The starting design was a 76-residue minibinder that rested its third and fourth helices against a glyoxalase-like domain-containing protein from Rhodobacterales. Nothing here was measured in an experiment: the structures and binding effects are all computational predictions.

Target sequence: MLRFDHIAVGCATLEQGAAYVADKTGLAIPVGGEHPMMGTHNLLMSLGIDTFFEVIAINPSAPKPSHYRWFGLDDAQFPSAKPHSWILSSDNLDEDLAKAKSLGLDLGTPTTQTRGGLTWRFAVREDGTIPLSGAAPMIMEWPDMPDHPAAKMMNLGAKINLVKIRTPHAEILNNLLNTLGNGNMPVEITDSPDTKLTATLNLNEGREVVLD

Starting design: MKKYTLEDLKKMFEKTMDAKESGDDEKYTKYFKKFKEIAEDLDIPDDILRTLEDSDAAYAKKFFKQYIKYFKEEQK

The predicted pose of the binder on its target:
């Protein structure tokens, strides 16, 4: 079963992504960590006890891996930072990957990832891409642990309101969520000739901001 | 009992940022080392220190102001 886990802003550098988020929200997001296997690094903040916000970029200090980087980052171009991907967590990653494949969606194969002392499984396609021109979710599985990692991230008062996905592939994505989802996702998928992700956040004092 | 106070932390942060903005690398290194000592005594997480170290002065000041507000609310 899949649940909403986090939204990721993609960017050419973390400095670009940080500036984008500060411009849109007024928030400065702390350093998250590094992903040695994928040659990426991120900024992270909590959006609640079990959801978070990510800004991710290729780490210029990391050696180029012998495989493609996740998030489609080897092929992505970011003239500006933007909402890039949405990530769902699974309680049985192998089962959910097989079910997604039976629905016509190849979300990749499990890889083991580490960041600091945390190890988790994340499904990555062999070419590192996100299916459906970036409209598909990526899926992953946290280990057995007492608290979701978001519970230890800095809480700046931001909460997820809505992830809106416009795509010519709305039917297959709605099938995925109806079949595998927990029925409680802040996600809206609409039919459109082009793919675009938009994230709406609720901030302190009733402010609502749109990342597009 | 902690050796330092939150006010000690804020004061050293201001000195550290003044040195960074003036381009005085020797003072910056000295003051940031003291700032880290104070932060460690107050149990401030390493990712906060890394964020401040990795940022330009404008971003670091914004982040620190936010963090101090977050720190105070977490103590409630």

The binder lay across two target loops, one running from Gly26 to Val31 and the other from Met153 to Leu156. Along the first, binder residues Thr51, Tyr59 and Gln66 hydrogen-bonded to the backbone, and Lys62 leaned on the target's Ala28. The binder's Phe63 spanned both loops, while its Tyr67 and Tyr70 sat against the second.

## I48A and R50K

The first mutant changed two helix 3 residues, Ile48 and Arg50, which grazed the target's Met154 and Val31, respectively. For binding to the target, the pair was predicted to be neutral, and the starting design stayed. Ala48 made no lasting contact, while Lys50 settled against Val31. Lysine probably made a reasonable stand-in for arginine, as both are long and positively charged.

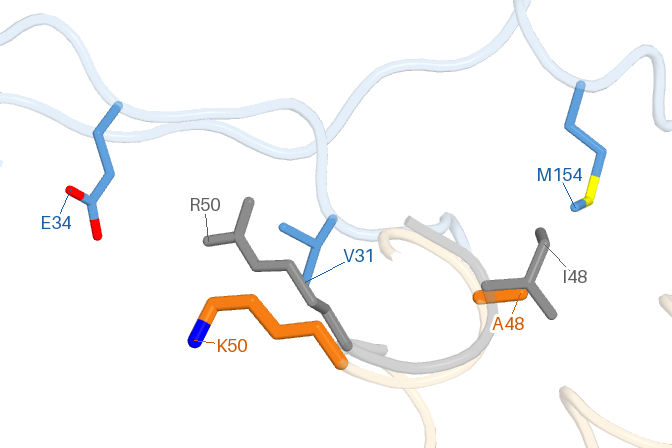
R50K and I48A near target Val31, Glu34 and Met154, with old side chains in gray, new ones in orange and target residues in blue. These views use one predicted model apiece and draw its polar contacts as dashes; a bond that most other predictions lack is treated as absent in the text.

## D47E

Asp47, also in helix 3, only brushed the target's Val31. Swapping it for glutamate was expected to strengthen the complex, and D47E was carried forward as the best design so far. Glu47 touched both Val31 and Gly32 on the target, but too lightly to explain the gain.

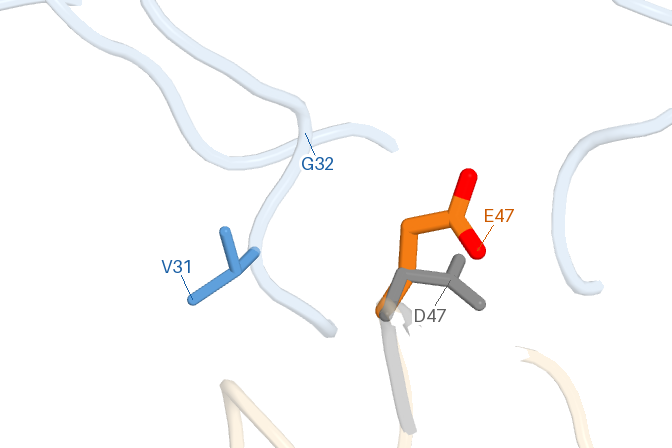
D47E beside target Val31 and Gly32.

## Q66E

Gln66, in helix 4, lay against target Leu27, Ala28 and Leu156 and hydrogen-bonded to the Ala28 backbone. Q66E left the binder a far weaker one in the predictions, with no reliable placement on the target. Glutamate has nearly the same shape as glutamine, but it cannot donate a hydrogen bond and it carries a negative charge. This largely nonpolar pocket probably called for a neutral amide.

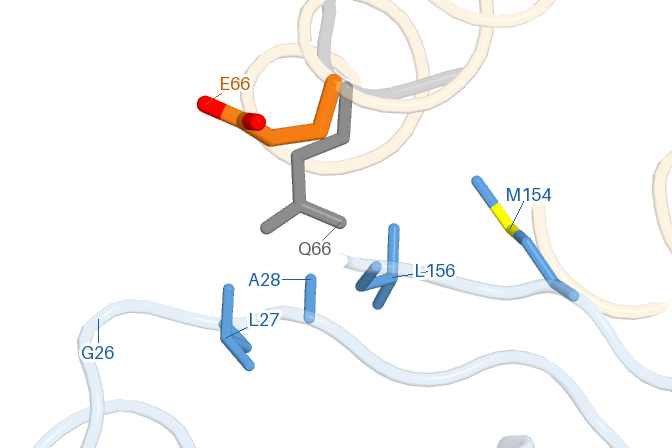
Q66E laid onto the earlier pose, with target Gly26, Leu27, Ala28, Met154 and Leu156.

## E47S

This swap shortened the binder's Glu47, which skimmed target Val31 and Gly32. What E47S produced was essentially unaltered predicted binding, so glutamate stayed. Ser47 kept only a faint touch on Val31. Since a small, uncharged residue did about as well, neither reach nor charge seems to account for glutamate's edge over aspartate.

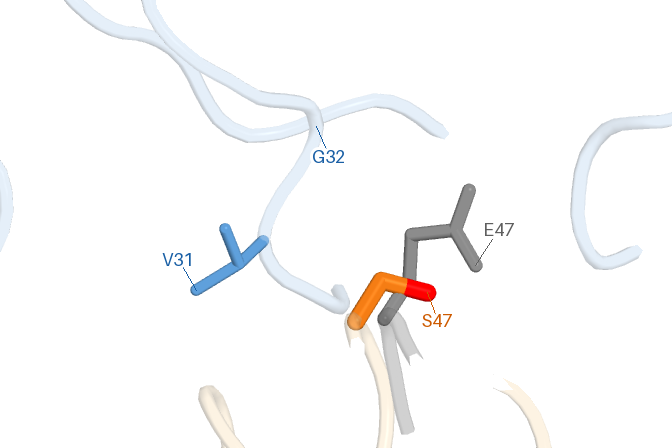
E47S beside target Val31 and Gly32.

## Y59L and K62Y

In helix 4, Tyr59 covered target Ala18 and Ala28 and hydrogen-bonded to the backbone of Ile29, while Lys62 rested on Ala28. Modeling suggested that, upon these two swaps, the binder lost much of its affinity, and it no longer docked convincingly. Leucine has neither tyrosine's flat ring nor its hydroxyl, which may have mattered, but this mutant alone could not divide the blame.

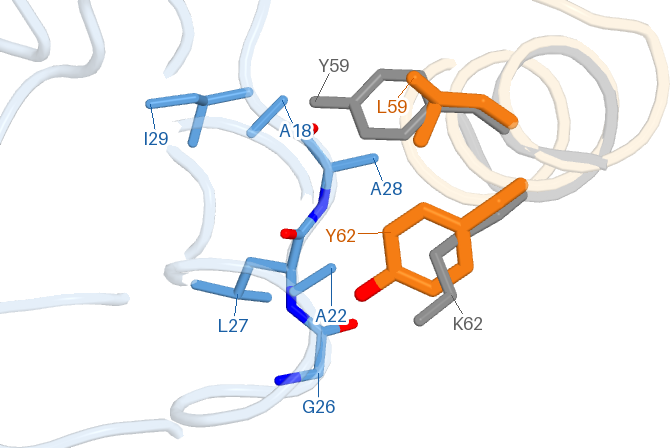
K62Y and Y59L laid onto the earlier pose, with target Ala18, Ala22 and Gly26 through Ile29.

## Y67F and Y70H

The binder's Tyr67 and Tyr70 both pressed on target Met154, and Tyr70 also met Asn155. With Y67F and Y70H, the binder was predicted to grip the target worse. Both new rings still reached Met154, and His70 hydrogen-bonded to the Asn155 backbone, but the binder's Phe63 lost a contact it had with target Ile29 in the best design so far. The missing hydroxyl at 67 or the smaller ring at 70 could have been responsible.

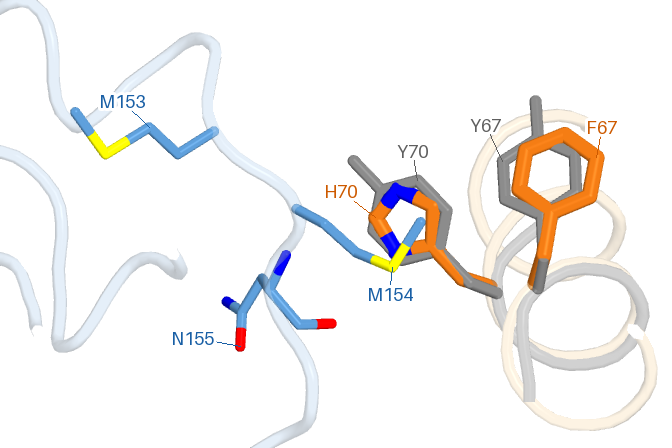
Y70H and Y67F against target Met153, Met154 and Asn155.

## D43G

Asp43 sat in a binder loop, with no persistent target contact. For binding to the target, D43G was computed to be neutral, and it was not kept. Gly43 was equally out of reach, and the loop apparently tolerated the extra flexibility.

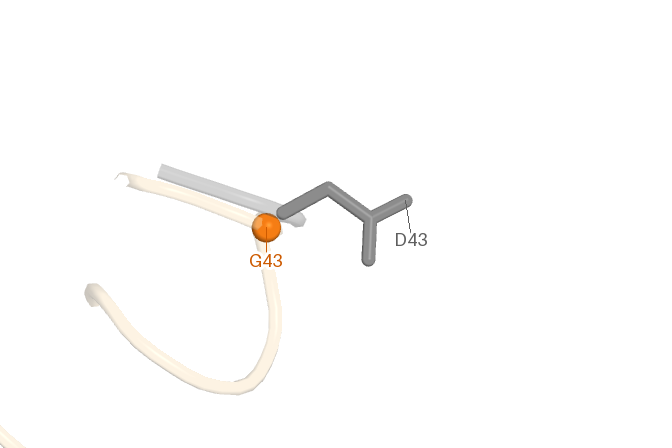
D43G, with no target residue near enough to draw.

## K62Y

Here the binder's Lys62, which leaned on target Ala28, became tyrosine without a second swap. K62Y was expected to weaken the complex, though less severely than when paired with Y59L. Tyr62 kept the Ala28 contact and added a hydrogen bond to the target's Gly26 backbone, while the binder's Phe63 again came away from target Ile29. A slim, flexible cation may suit this spot better than a rigid ring, even one that makes a new bond.

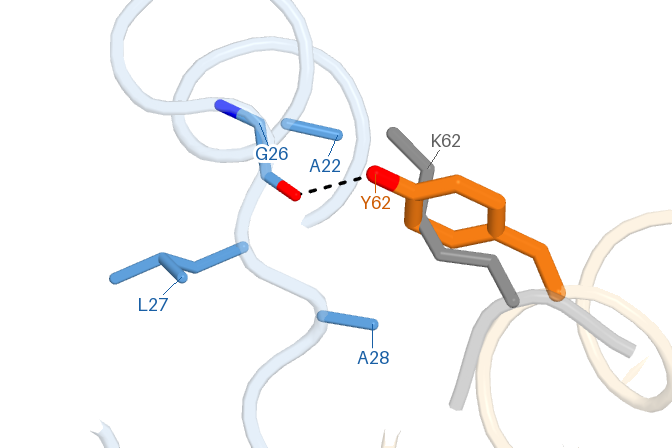
K62Y near target Ala22, Gly26, Leu27 and Ala28.

## K20L

Lys20 belonged to the binder's first helix, away from the interface. K20L left it an equally good binder by prediction and was not adopted. Leu20 did not engage the target either. The contact between binder Phe63 and target Ile29 disappeared here too, so that loss alone is a poor explanation for the weaker mutants.

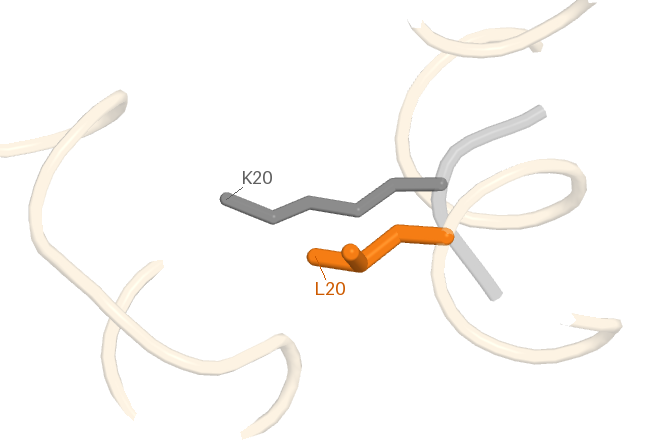
K20L, with no target residue close enough to show.

## Q66M

Methionine replaced the binder's Gln66, the residue tucked among target Leu27, Ala28 and Leu156. What Q66M produced was much weaker predicted binding, without a trustworthy bound arrangement. Methionine is similar in length and should be comfortable beside leucines, but it has no amide for the Ala28 backbone. Together with Q66E, this pointed to the hydrogen bond as the likely requirement.

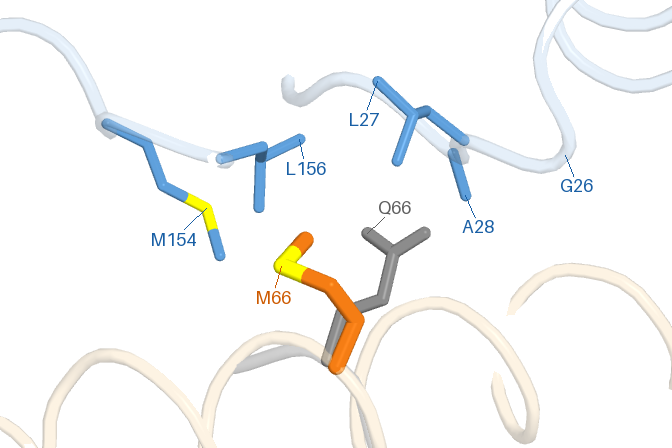
Q66M laid onto the earlier pose, among target Gly26, Leu27, Ala28, Met154 and Leu156.

## E47M and Q66L

This mutant put nonpolar side chains in place of the binder's Glu47, at the fringe near target Val31 and Gly32, and Gln66, bonded to target Ala28. Modeling suggested a steep loss of affinity, and the binder's position became uncertain. E47M was never tested alone, but the earlier swaps at 66 made the missing amide the likelier cause.

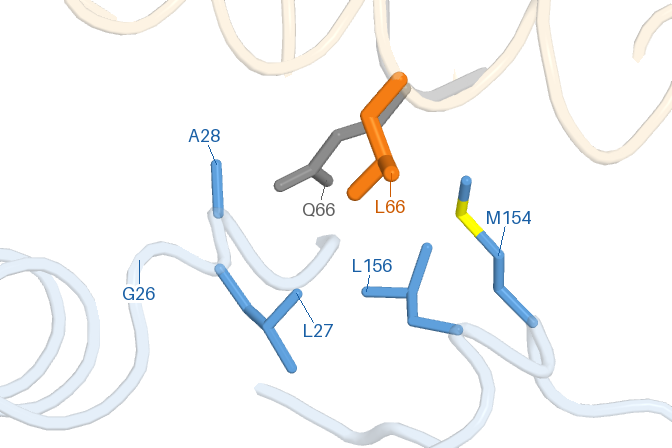
Q66L laid onto the earlier pose, with target Gly26, Leu27, Ala28, Met154 and Leu156.

## I48M and T51M

In helix 3, Ile48 grazed target Met154, while Thr51 sat on Pro30 and hydrogen-bonded to the Val31 backbone. With both turned to methionine, the binder was predicted to grip far worse, and no dependable complex emerged. Position 48 had accepted alanine in an earlier pair, so suspicion fell mainly on Met51, which lacks the hydroxyl and needs more room.

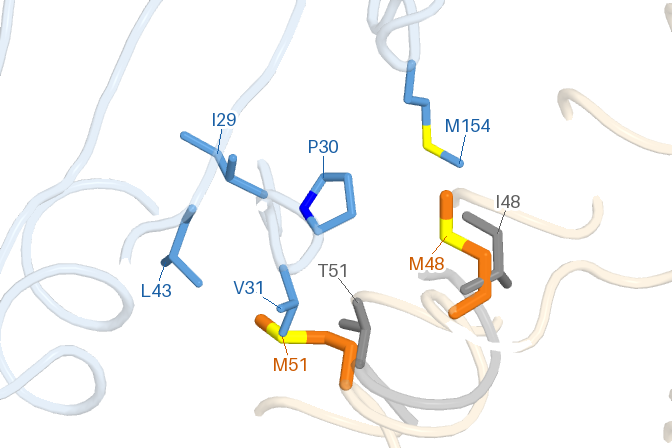
T51M and I48M near target Ile29, Pro30, Val31, Leu43 and Met154.

## R50N

The binder's Arg50 made only glancing contact with target Val31. For binding to the target, R50N was predicted to be detrimental. Asn50 still brushed Val31, and binder Phe63 slipped off target Ile29, so the contacts explained little. Given that lysine had been tolerated alongside I48A, length or positive charge may count here.

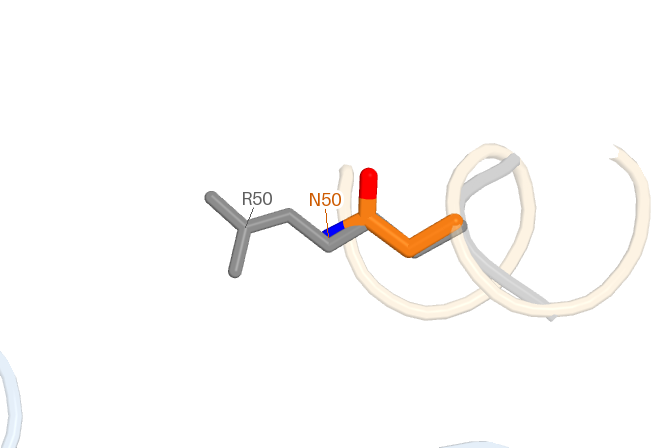
R50N, with no target residue within drawing range.

## R50V and T51F

These swaps changed neighbors in helix 3: Arg50, at the edge of target Val31, and Thr51, which met Pro30 and bonded to the Val31 backbone. They were expected to weaken the complex greatly, and the binder found no clear seat. Phenylalanine put a bulky ring where a small hydroxyl-bearing residue had fitted, and valine removed the length and charge at 50. Either could have contributed.

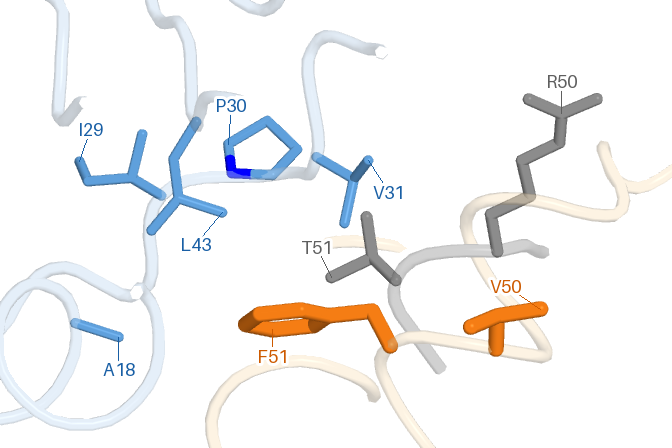
T51F and R50V near target Ala18, Ile29, Pro30, Val31 and Leu43.

## Y59I and F63M

The binder's Tyr59 touched target Ala18 and Ala28 and bonded to Ile29, while its Phe63 lay across Ala28, Ile29, Pro30 and Met154. Y59I with F63M left a far weaker binder in the models, one that could not be placed with confidence. Both replacements were hydrophobic, which suggests that greasiness alone was not enough. The flat rings, the tyrosine hydroxyl, or both were probably needed.

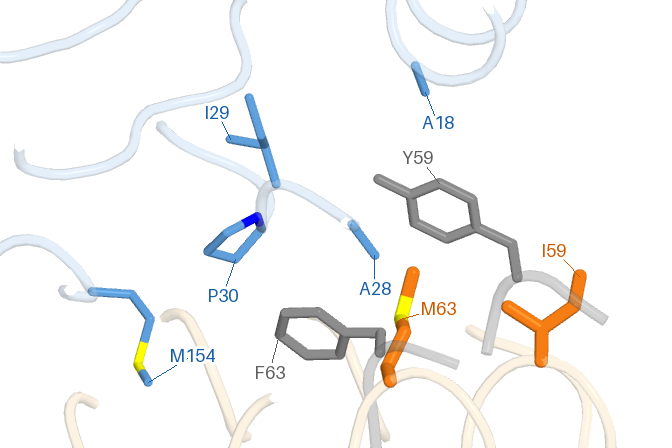
F63M and Y59I with target Ala18, Ala28, Ile29, Pro30 and Met154.

## R50F and K62E

This mutant replaced two positively charged binder residues, Arg50 near target Val31 and Lys62 on target Ala28. What the pair produced was sharply weaker predicted binding and no settled docking position. Both sites had already suffered from single swaps that removed their charge, so the costs may have added up, although neither new residue was tested separately.

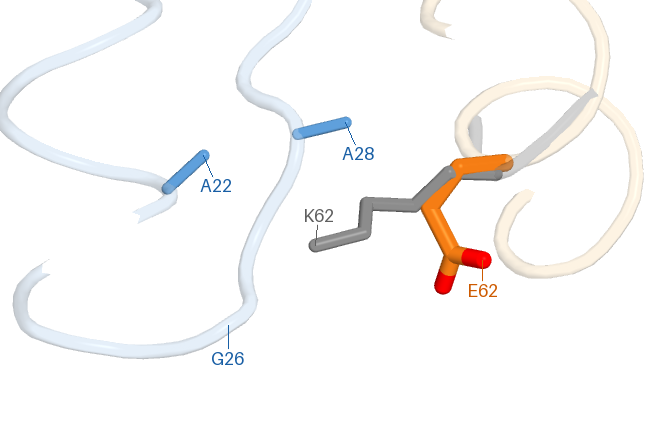
K62E near target Ala22, Gly26 and Ala28.

## D54S and Q66V

The binder's Asp54 just reached target Val31, whereas its Gln66 nestled against Leu27, Ala28 and Leu156. Modeling suggested that these swaps cost the binder a great deal of affinity, leaving its orientation unresolved. Valine is short and branched, and its side chain cannot hydrogen-bond to Ala28. That fitted the pattern at 66 and left the effect of D54S unknown.

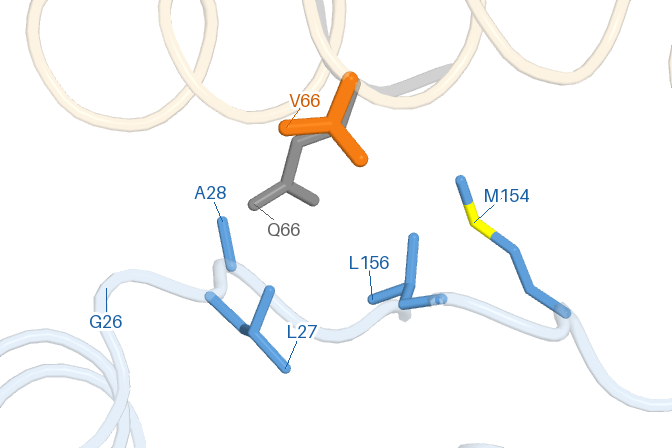
Q66V laid onto the earlier pose, beside target Gly26, Leu27, Ala28, Met154 and Leu156.

## E40K and L52V

Neither Glu40 in helix 2 nor Leu52 in helix 3 was in regular contact with the target. With E40K and L52V, the binder was predicted to grip the target better, and both swaps were kept. Lys40 and Val52 also stayed clear of the target, so direct contacts did not explain the gain. A shift in overall charge or in the binder's own packing is possible, but neither swap can be credited alone.

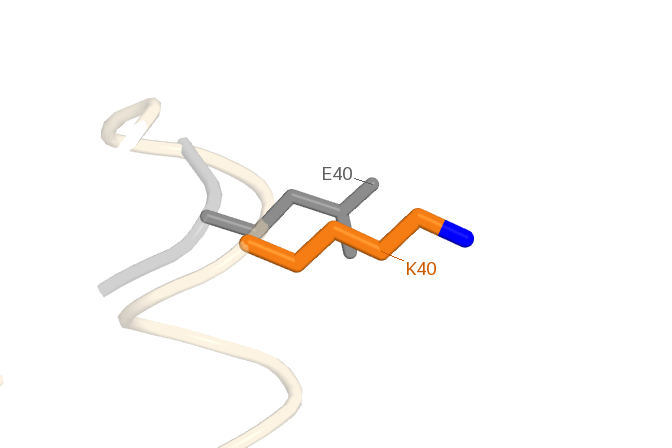
E40K, with no target residue nearby to draw.

## What the target wants

The best design overall carried E40K, D47E and L52V. It was predicted to bind far better than the start, through a confidently modeled interface that kept the original contacts and brought binder Arg50 more firmly onto target Val31.

Final design: MKKYTLEDLKKMFEKTMDAKESGDDEKYTKYFKKFKEIAKDLDIPDEILRTVEDSDAAYAKKFFKQYIKYFKEEQK

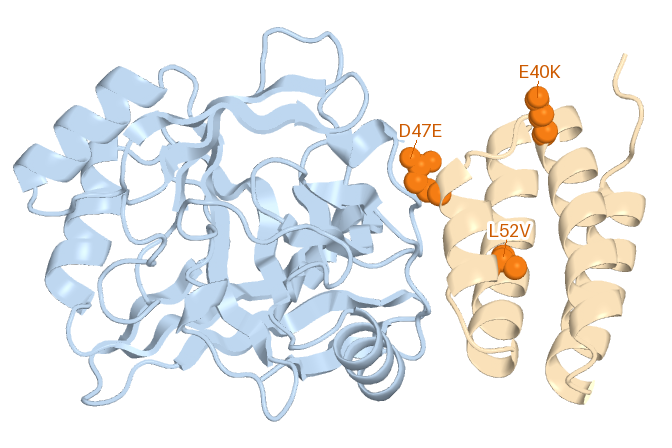
The final complex, with the target in pale blue, the binder in pale orange and side chains that differ from the start as orange spheres.

The predictions favor a binder that hydrogen-bonds to the target's backbone at Ala28, Ile29 and Val31. The clearest requirement was a neutral amide at binder position 66, since every mutant that replaced Gln66 fared far worse. The small hydroxyl-bearing Thr51 and the aromatic Tyr59 and Phe63 also look worth preserving, though they were only changed in pairs. On the other loop, binder Tyr67 and Tyr70 covering target Met154 were preferred to phenylalanine and histidine.

At the rim, the models favor long, positively charged side chains at binder positions 50 and 62, and glutamate or serine over aspartate at 47. They argue against acidic or purely nonpolar residues at 66, bulk at 51 and a ring at 62, and an added hydrogen bond was no guarantee of improvement. The predicted gains came from leaving the central contacts intact and changing residues at or beyond the edge of the interface.